# Editing a nanobody against a DNA polymerase beta-like domain

The target was a DNA polymerase beta-like N-terminal domain-containing protein from Planctomycetota.

Target sequence: MDNRTIAYRLLEVAHSLEAEHASLYRIQAYRRAAQTVLGLDQPVEAIVALSGRKTLKELPGIGPKLSVKIEKLVRTGEIATLVVGG

Starting nanobody, numbered sequentially along the chain: QVQLVESGGSLVQPGGSLRLSCAASGRSSLGSLIGWFRQAPGKEREFVAAIDSSAGIINYADSAKGRFTLSRDNTKNTVYLQMNSLKPDDTAVYYCAAVKVTTTGGRTTFKIYWGQGTQVTVSS

A model of the two together, with the target as the first chain:
Amino acid sequence: MDNRTIAYRLLEVAHSLEAEHASLYRIQAYRRAAQTVLGLDQPVEAIVALSGRKTLKELPGIGPKLSVKIEKLVRTGEIATLVVGG
Amino acid sequence: QVQLVESGGSLVQPGGSLRLSCAASGRSSLGSLIGWFRQAPGKEREFVAAIDSSAGIINYADSAKGRFTLSRDNTKNTVYLQMNSLKPDDTAVYYCAAVKVTTTGGRTTFKIYWGQGTQVTVSS
């Protein structure tokens, strides 16, 4: 999964959260993470393979929770968009 | 800047073994996050194995599990990939990779440094 695809998937979550009237903080977290991923000149897939979430958590806009979601997205192709109960 | 040198690639028969080495050249250091990737002709580069020395974790791709062993000699700053039970599908250029994380001006970035590669050919 290339960086553009990862960023697009993060923006899809942001759009879904916006449509569900989730907090602006949550919506902007996904937008900032997408911008960070698009700004990298190194494949996120390779960094996940080499170091898992360790390096992702050091990137601007990618905290512990988003690093888990991005790692899962890269490894499985799945990212949760549900916000209820959560 | 990290400069990596792979060695050990060769022609080998199916079922054979090879040991690849990756060392930093000059004043460079491998760091704690080092791995191996490979690229067969006409295919995308794929992950093989990685070690995180600071966490004591070694990960393998499914294609490598049970056949390949990654190890590190801390005294020589060298990482080894022992490849056993080699198959024609293992034919590829094998690249060593190291991750460096840098913070500049309050921004954290990462770079992957690649070696030149070593050719492994598994053929009758």

All structures and binding effects here were computed rather than measured, and they may be mistaken.

## 1. Isoleucine 34 to leucine

The starting nanobody served as the first lead. It could not be placed reliably on the target, so its Ile34, in CDR1, had no known partner. In terms of predicted binding, changing it to leucine was a step backward. The variant had no reliable pose either, leaving no contacts to explain why moving a side-chain branch mattered.

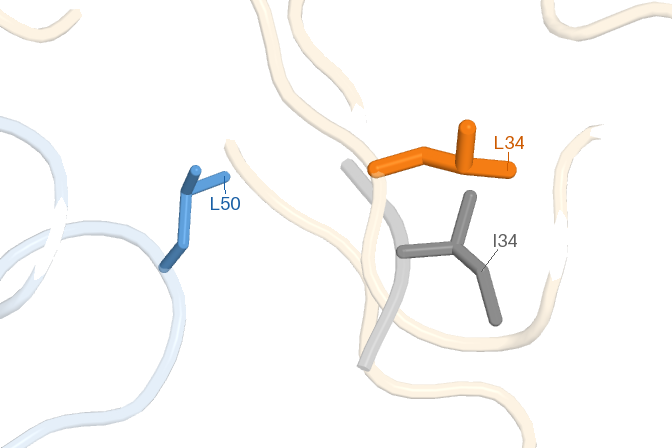
Isoleucine 34 to leucine near target Leu50, with the old side chain gray, the new one orange and target residues blue. Only one of the repeated predictions is pictured each time, with dashes for its possible hydrogen bonds; the text counts only contacts that most of the models share.

## 2. Alanine 97 to leucine

Binder Ala97, at the base of CDR3 and without established contacts, became the larger leucine. The bottom line was poorer predicted binding. Leucine needs more room than alanine, but the placement remained too uncertain to show whether crowding was responsible.

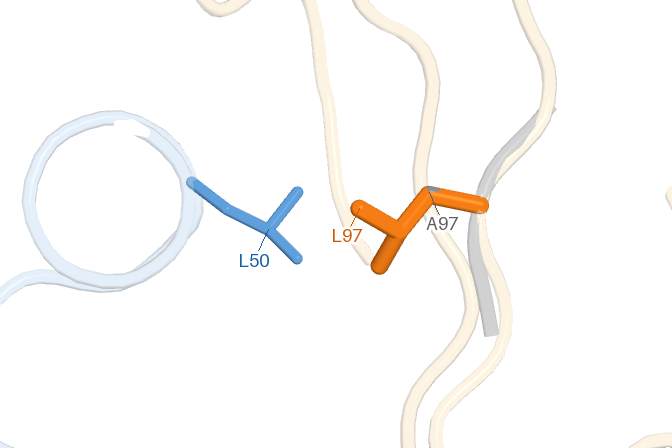
Alanine 97 to leucine near target Leu50, with the old binder laid onto the new pose.

## 3. Phenylalanine 110 to threonine

This edit replaced the aromatic Phe110 of CDR3, whose partners were unknown, with a small polar threonine. In the model, it appeared to leave the nanobody worse at binding the target. No dependable pose emerged, so the loss of hydrophobic surface was only a possible cause.

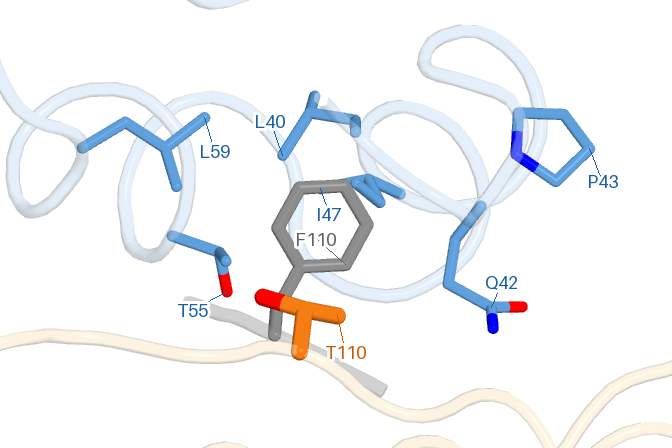
Phenylalanine 110 to threonine, with target Leu40, Ile47, Thr55 and Leu59.

## 4. Edits at positions 33, 35 and 97

This variant combined leucine 33 to proline and glycine 35 to serine, in CDR1, with alanine 97 to proline in CDR3. None of the old residues had assignable contacts. Relative to the current lead, the result was predicted to be a poorer binder, and its position stayed unresolved. Proline restricts the backbone and removes a hydrogen-bond donor, but no single edit could be blamed.

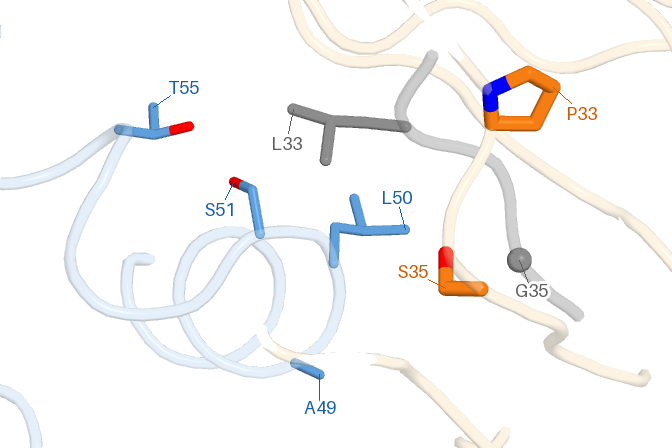
Leucine 33 to proline and glycine 35 to serine, with target Ala49, Leu50, Ser51 and Thr55.

## 5. Edits at positions 108, 109 and 112

Three CDR3 residues with no known partners changed together: threonine 108 to phenylalanine, threonine 109 to methionine and isoleucine 112 to glutamine. The modelled complex was likely looser than that of the current lead. Two positions had become greasier and one more polar, and without a trustworthy pose their effects could not be traced.

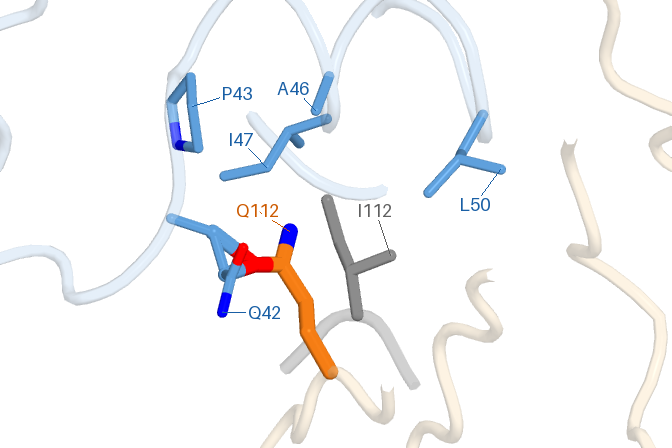
Isoleucine 112 to glutamine, with target Gln42, Ala46, Ile47 and Leu50.

## 6. Edits at positions 34, 100 and 108

Isoleucine 34 to glutamine in CDR1 was joined by lysine 100 to glycine and threonine 108 to valine in CDR3, all at sites with undefined contacts. The prediction classed this variant as affinity-lowering. It had lost a charge and a hydroxyl and gained a flexible glycine, but no clear interface showed which mattered.

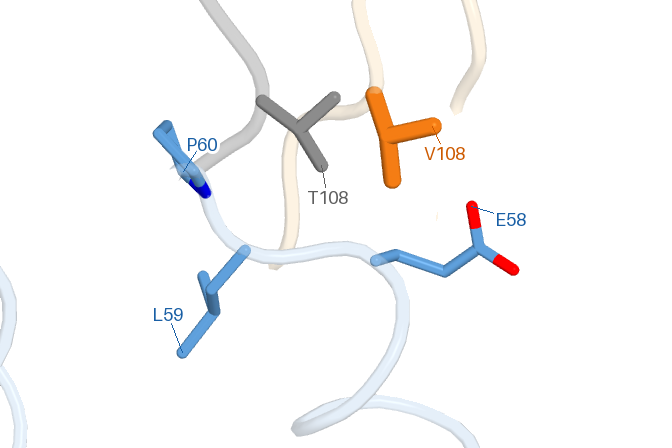
Threonine 108 to valine, with target Glu58, Leu59 and Pro60.

## 7. Isoleucine 112 to tryptophan

CDR3 residue Ile112, which had no identifiable partner, became tryptophan. For computed binding, this was a setback from the current lead. The large ring system offered more surface to bury, yet produced no convincing pose that could explain the result.

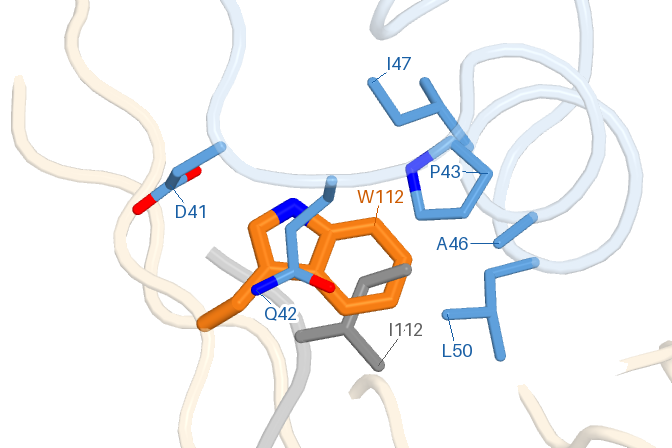
Isoleucine 112 to tryptophan, with target Gln42, Pro43, Ala46 and Ile47.

## 8. Threonine 108 to isoleucine

Here Thr108 of CDR3, its contacts still undetermined, was changed alone to isoleucine. The upshot was weaker predicted binding, again without a settled pose. Isoleucine keeps threonine's branching but cannot hydrogen-bond through its side chain, so this position may have preferred a polar group.

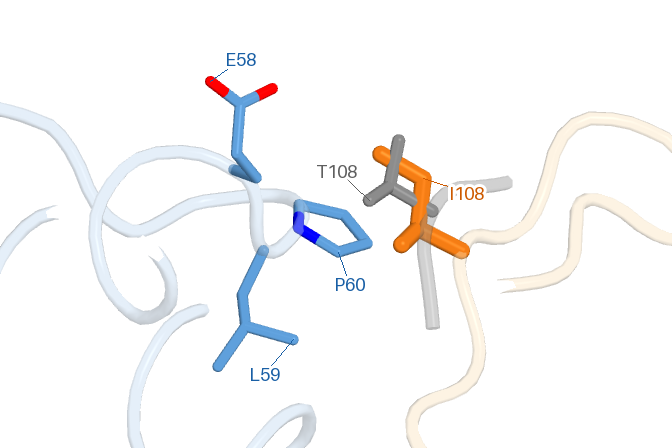
Threonine 108 to isoleucine, with target Glu58, Leu59 and Pro60.

## 9. Serine 32 to arginine

Ser32 in CDR1, with no established target contact, gave way to a long, positively charged arginine. In the model, the nanobody appeared to become worse at binding. Arginine can pair with acidic residues, but the uncertain placement revealed neither a salt bridge nor a reason for the decline.

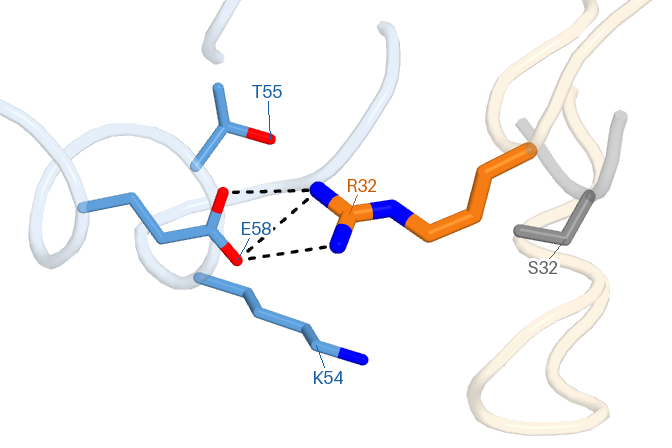
Serine 32 to arginine, with target Lys54, Thr55 and Glu58.

## 10. Alanine 97 to tyrosine

Ala97 in CDR3, still without a defined partner, became tyrosine. Compared with the current lead, this made a poorer predicted binder, which also could not be positioned reliably. Together with the leucine result, it suggested that position 97 had little room for bulk.

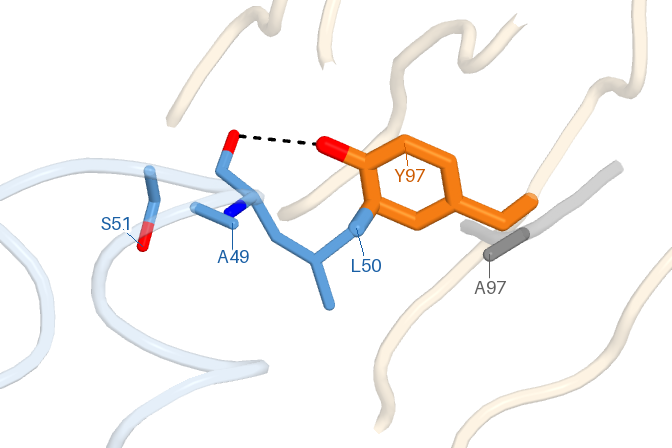
Alanine 97 to tyrosine, with target Ala49, Leu50 and Ser51.

## 11. Phenylalanine 110 to isoleucine

Phe110 in CDR3, whose contacts remained unknown, became the branched, aliphatic isoleucine. The modelled complex was likely far tighter than before, and this variant became the current lead.

The nanobody now had a credible pose, with Ile110 resting against target Ile47 and Thr55, both helical, and Leu59 in the following loop. This largely hydrophobic patch plausibly suited a side chain more compact than phenylalanine, yet larger and less polar than threonine.

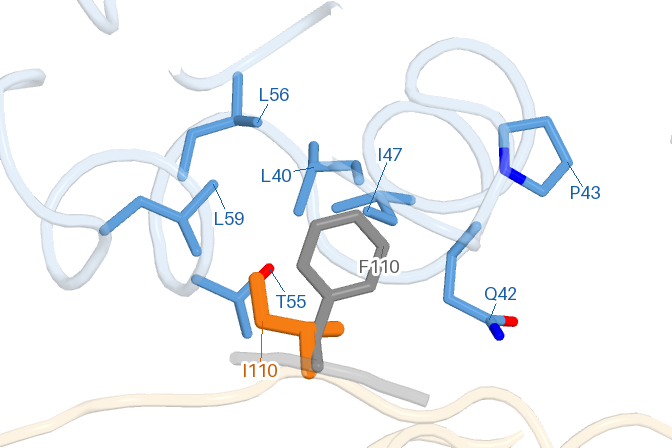
Phenylalanine 110 to isoleucine, with target Ile47, Thr55, Leu56 and Leu59.

## 12. Leucine 33 to tyrosine

Leu33 in CDR1, which lay against target Ser51, was changed to tyrosine. The variant was predicted to be affinity-enhancing and took over as the current lead.

Tyr33 kept the Ser51 contact and also reached target Lys54 and Thr55, probably because its broad ring could cover more of the helix surface. Elsewhere, binder Val101 gained packing with target Glu58, and binder Lys111 formed a salt bridge with target Asp41. These gains apparently outweighed the losses: hydrogen bonds from binder Ser54 to target Lys54 and from binder Thr108 to the target Glu58 backbone, and packing between binder Ile112 and target Leu50.

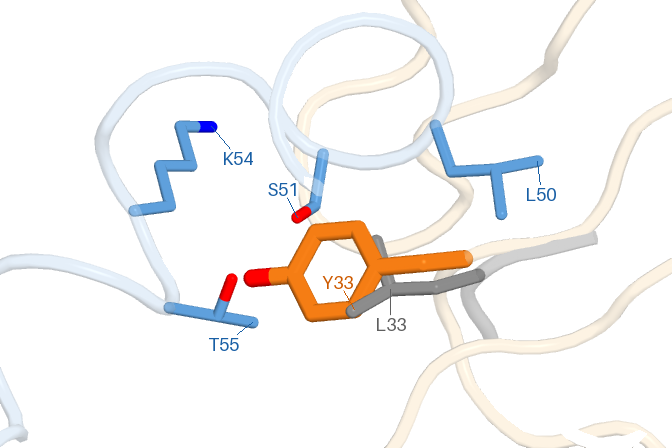
Leucine 33 to tyrosine, with target Leu50, Ser51, Lys54 and Thr55.

## 13. Edits at positions 52, 110 and 111

This variant combined aspartate 52 to leucine in CDR2 with isoleucine 110 to tyrosine and lysine 111 to valine in CDR3. Asp52 had packed and formed a salt bridge with target Lys54, while Lys111 had paired with target Asp41. Ile110 had nestled among target Ile47, Thr55, Leu56 and Leu59. In terms of predicted binding, the combination was a large step backward.

The nanobody adopted a different pose. Leu52 met target Thr55, Tyr110 moved to target Pro43, Glu45 and Ala46, and Val111 made no lasting contact. Removing both charge pairs while enlarging residue 110 probably undermined the earlier arrangement, though the individual costs could not be separated.

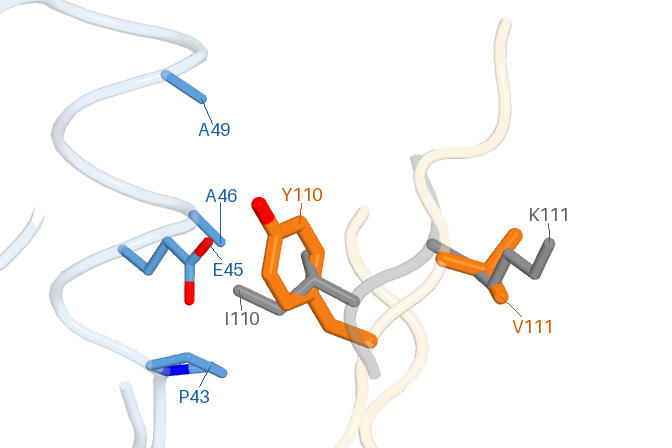
Isoleucine 110 to tyrosine and lysine 111 to valine near target Pro43, Glu45, Ala46 and Ala49, with the old binder laid onto the new pose.

## 14. Isoleucine 110 to asparagine

Ile110, seated against target Ile47, Thr55, Leu56 and Leu59, became asparagine, which is similar in size but polar. The bottom line was much poorer predicted binding.

Asn110 retained those neighbors except Leu56 and added a hydrogen bond to the target Thr55 backbone. Binder Ile112 regained target Leu50 but lost its backbone hydrogen bond to target Gln42, and the salt bridge from binder Lys111 to target Asp41 disappeared. Burying an amide means stripping away its water, a cost the new hydrogen bond probably failed to repay.

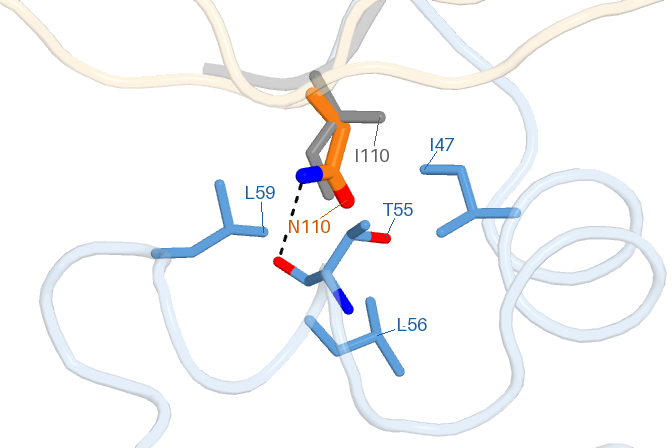
Isoleucine 110 to asparagine, with target Ile47, Thr55, Leu56 and Leu59.

## 15. Edits at positions 34, 100 and 108

Isoleucine 34 to asparagine in CDR1 came with lysine 100 to valine and threonine 108 to asparagine in CDR3. Ile34 had only grazed target Leu50, Lys100 had no persistent partner, and Thr108 had leaned on target Glu58. In the model, these edits appeared to leave the nanobody better at binding, and all three passed into the current lead.

Asn108 hydrogen-bonded to the target Glu58 backbone, while Asn34 stayed marginal and Val100 made no stable contact. Binder Val99 gained packing with target Thr55, although binder Phe37 lost target Ala49 and binder Ile112 lost its backbone bond to target Gln42. The Asn108 bond was a plausible contributor, but the other edits might have helped by shaping the loops, and none was tested alone.

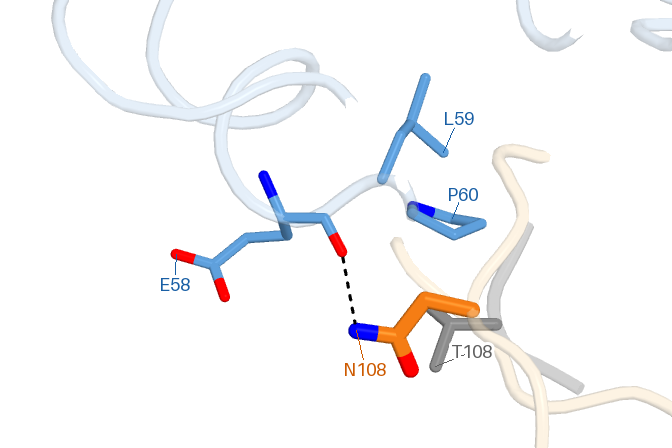
Threonine 108 to asparagine, with target Glu58, Leu59 and Pro60.

## 16. Edits at positions 35, 110 and 112

Glycine 35 to glutamine in CDR1 accompanied isoleucine 110 to leucine and isoleucine 112 to histidine in CDR3. Gly35 had brushed target Leu50, Ile110 had occupied its hydrophobic patch, and Ile112 had packed against target Gln42, Ala46 and Ile47. Relative to the current lead, the variant was predicted to be a far poorer binder.

It no longer had a reliable pose. Added bulk at 35, altered branching at 110 or a polar ring at 112 could each have disturbed the fit, so the result did not rule out leucine by itself.

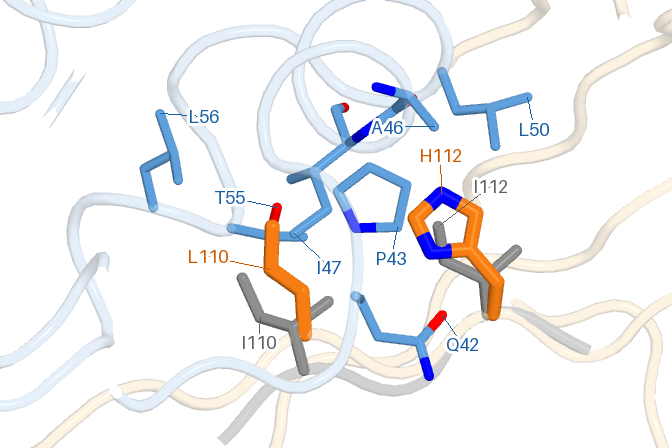
Isoleucine 110 to leucine and isoleucine 112 to histidine near target Gln42, Ala46, Ile47 and Leu56, with the variant laid onto the earlier design's pose.

## 17. Edits at positions 100, 109 and 110

The CDR3 edits here were valine 100 to glycine, threonine 109 to serine and isoleucine 110 to tyrosine. Val100 had no regular partner, Thr109 had skimmed target Leu40 and Leu59, and Ile110 had contacted target Ile47, Thr55, Leu56 and Leu59. The modelled complex was likely far looser than that of the current lead.

Tyr110 lay against target Thr55 and Glu58, away from the hydrophobic residues, and neither Gly100 nor Ser109 held a contact. Binder Tyr33 gained target Leu50, but binder Val99 and Val101 lost Thr55, and Val101 also lost Glu58. The ring may have been too large for the patch, although glycine could also have loosened the loop.

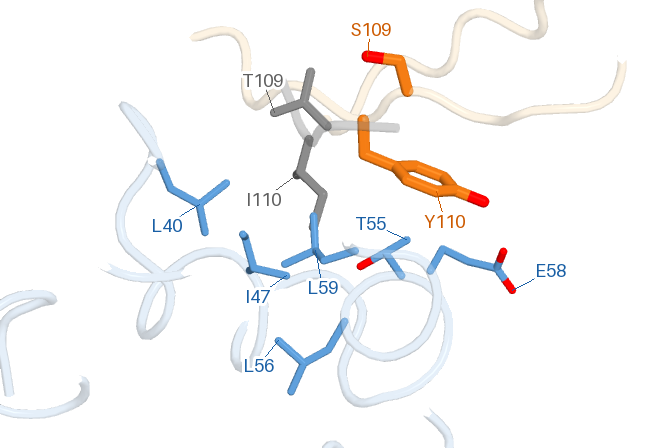
Isoleucine 110 to tyrosine and threonine 109 to serine, with target Leu40, Ile47, Thr55, Glu58 and Leu59.

## What the predictions favor for this target

The best design was variant 15, predicted to bind far better than the starting nanobody. It carried leucine 33 to tyrosine, isoleucine 34 to asparagine, lysine 100 to valine, threonine 108 to asparagine and phenylalanine 110 to isoleucine.

Final sequence: QVQLVESGGSLVQPGGSLRLSCAASGRSSLGSYNGWFRQAPGKEREFVAAIDSSAGIINYADSAKGRFTLSRDNTKNTVYLQMNSLKPDDTAVYYCAAVVVTTTGGRNTIKIYWGQGTQVTVSS

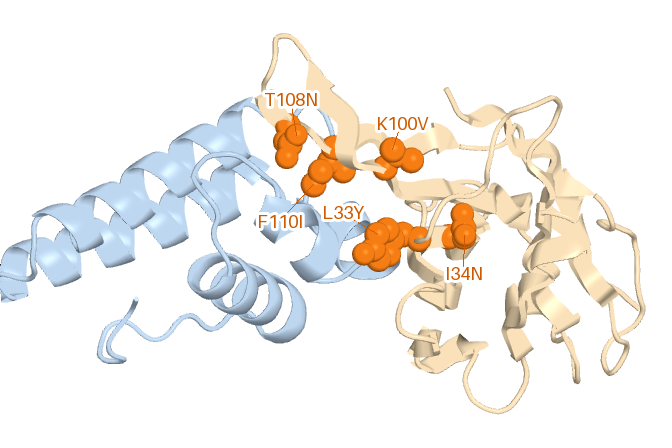
The final complex, with the target pale blue, the binder pale orange and side chains that differ from the start shown as orange spheres.

Above all, the predictions favored a compact hydrophobic side chain at binder position 110, where isoleucine met target Ile47, Thr55, Leu56 and Leu59. They also favored tyrosine at 33, spanning target Ser51, Lys54 and Thr55.

Nonpolar binder residues supplied most of the remaining packing. Ala50, Ala97, Val99 and framework Phe37 surrounded target Leu50, while framework Phe47 covered target Ala49. Binder Ile112 met target Gln42, Ala46 and Ile47, and binder Val99 and Val101 shared target Thr55. The favored design kept its polar groups well paired: binder Asp52 with target Lys54, binder Lys111 with target Asp41, and binder Asn108 with the target Glu58 backbone.

The predictions argued most clearly against polar or aromatic residues at 110. More tentatively, they discouraged removing the salt bridges, which was only tried alongside another edit, and adding bulk at 97 or 112 or a hydrophobic residue at 108, which rested on variants without a reliable pose.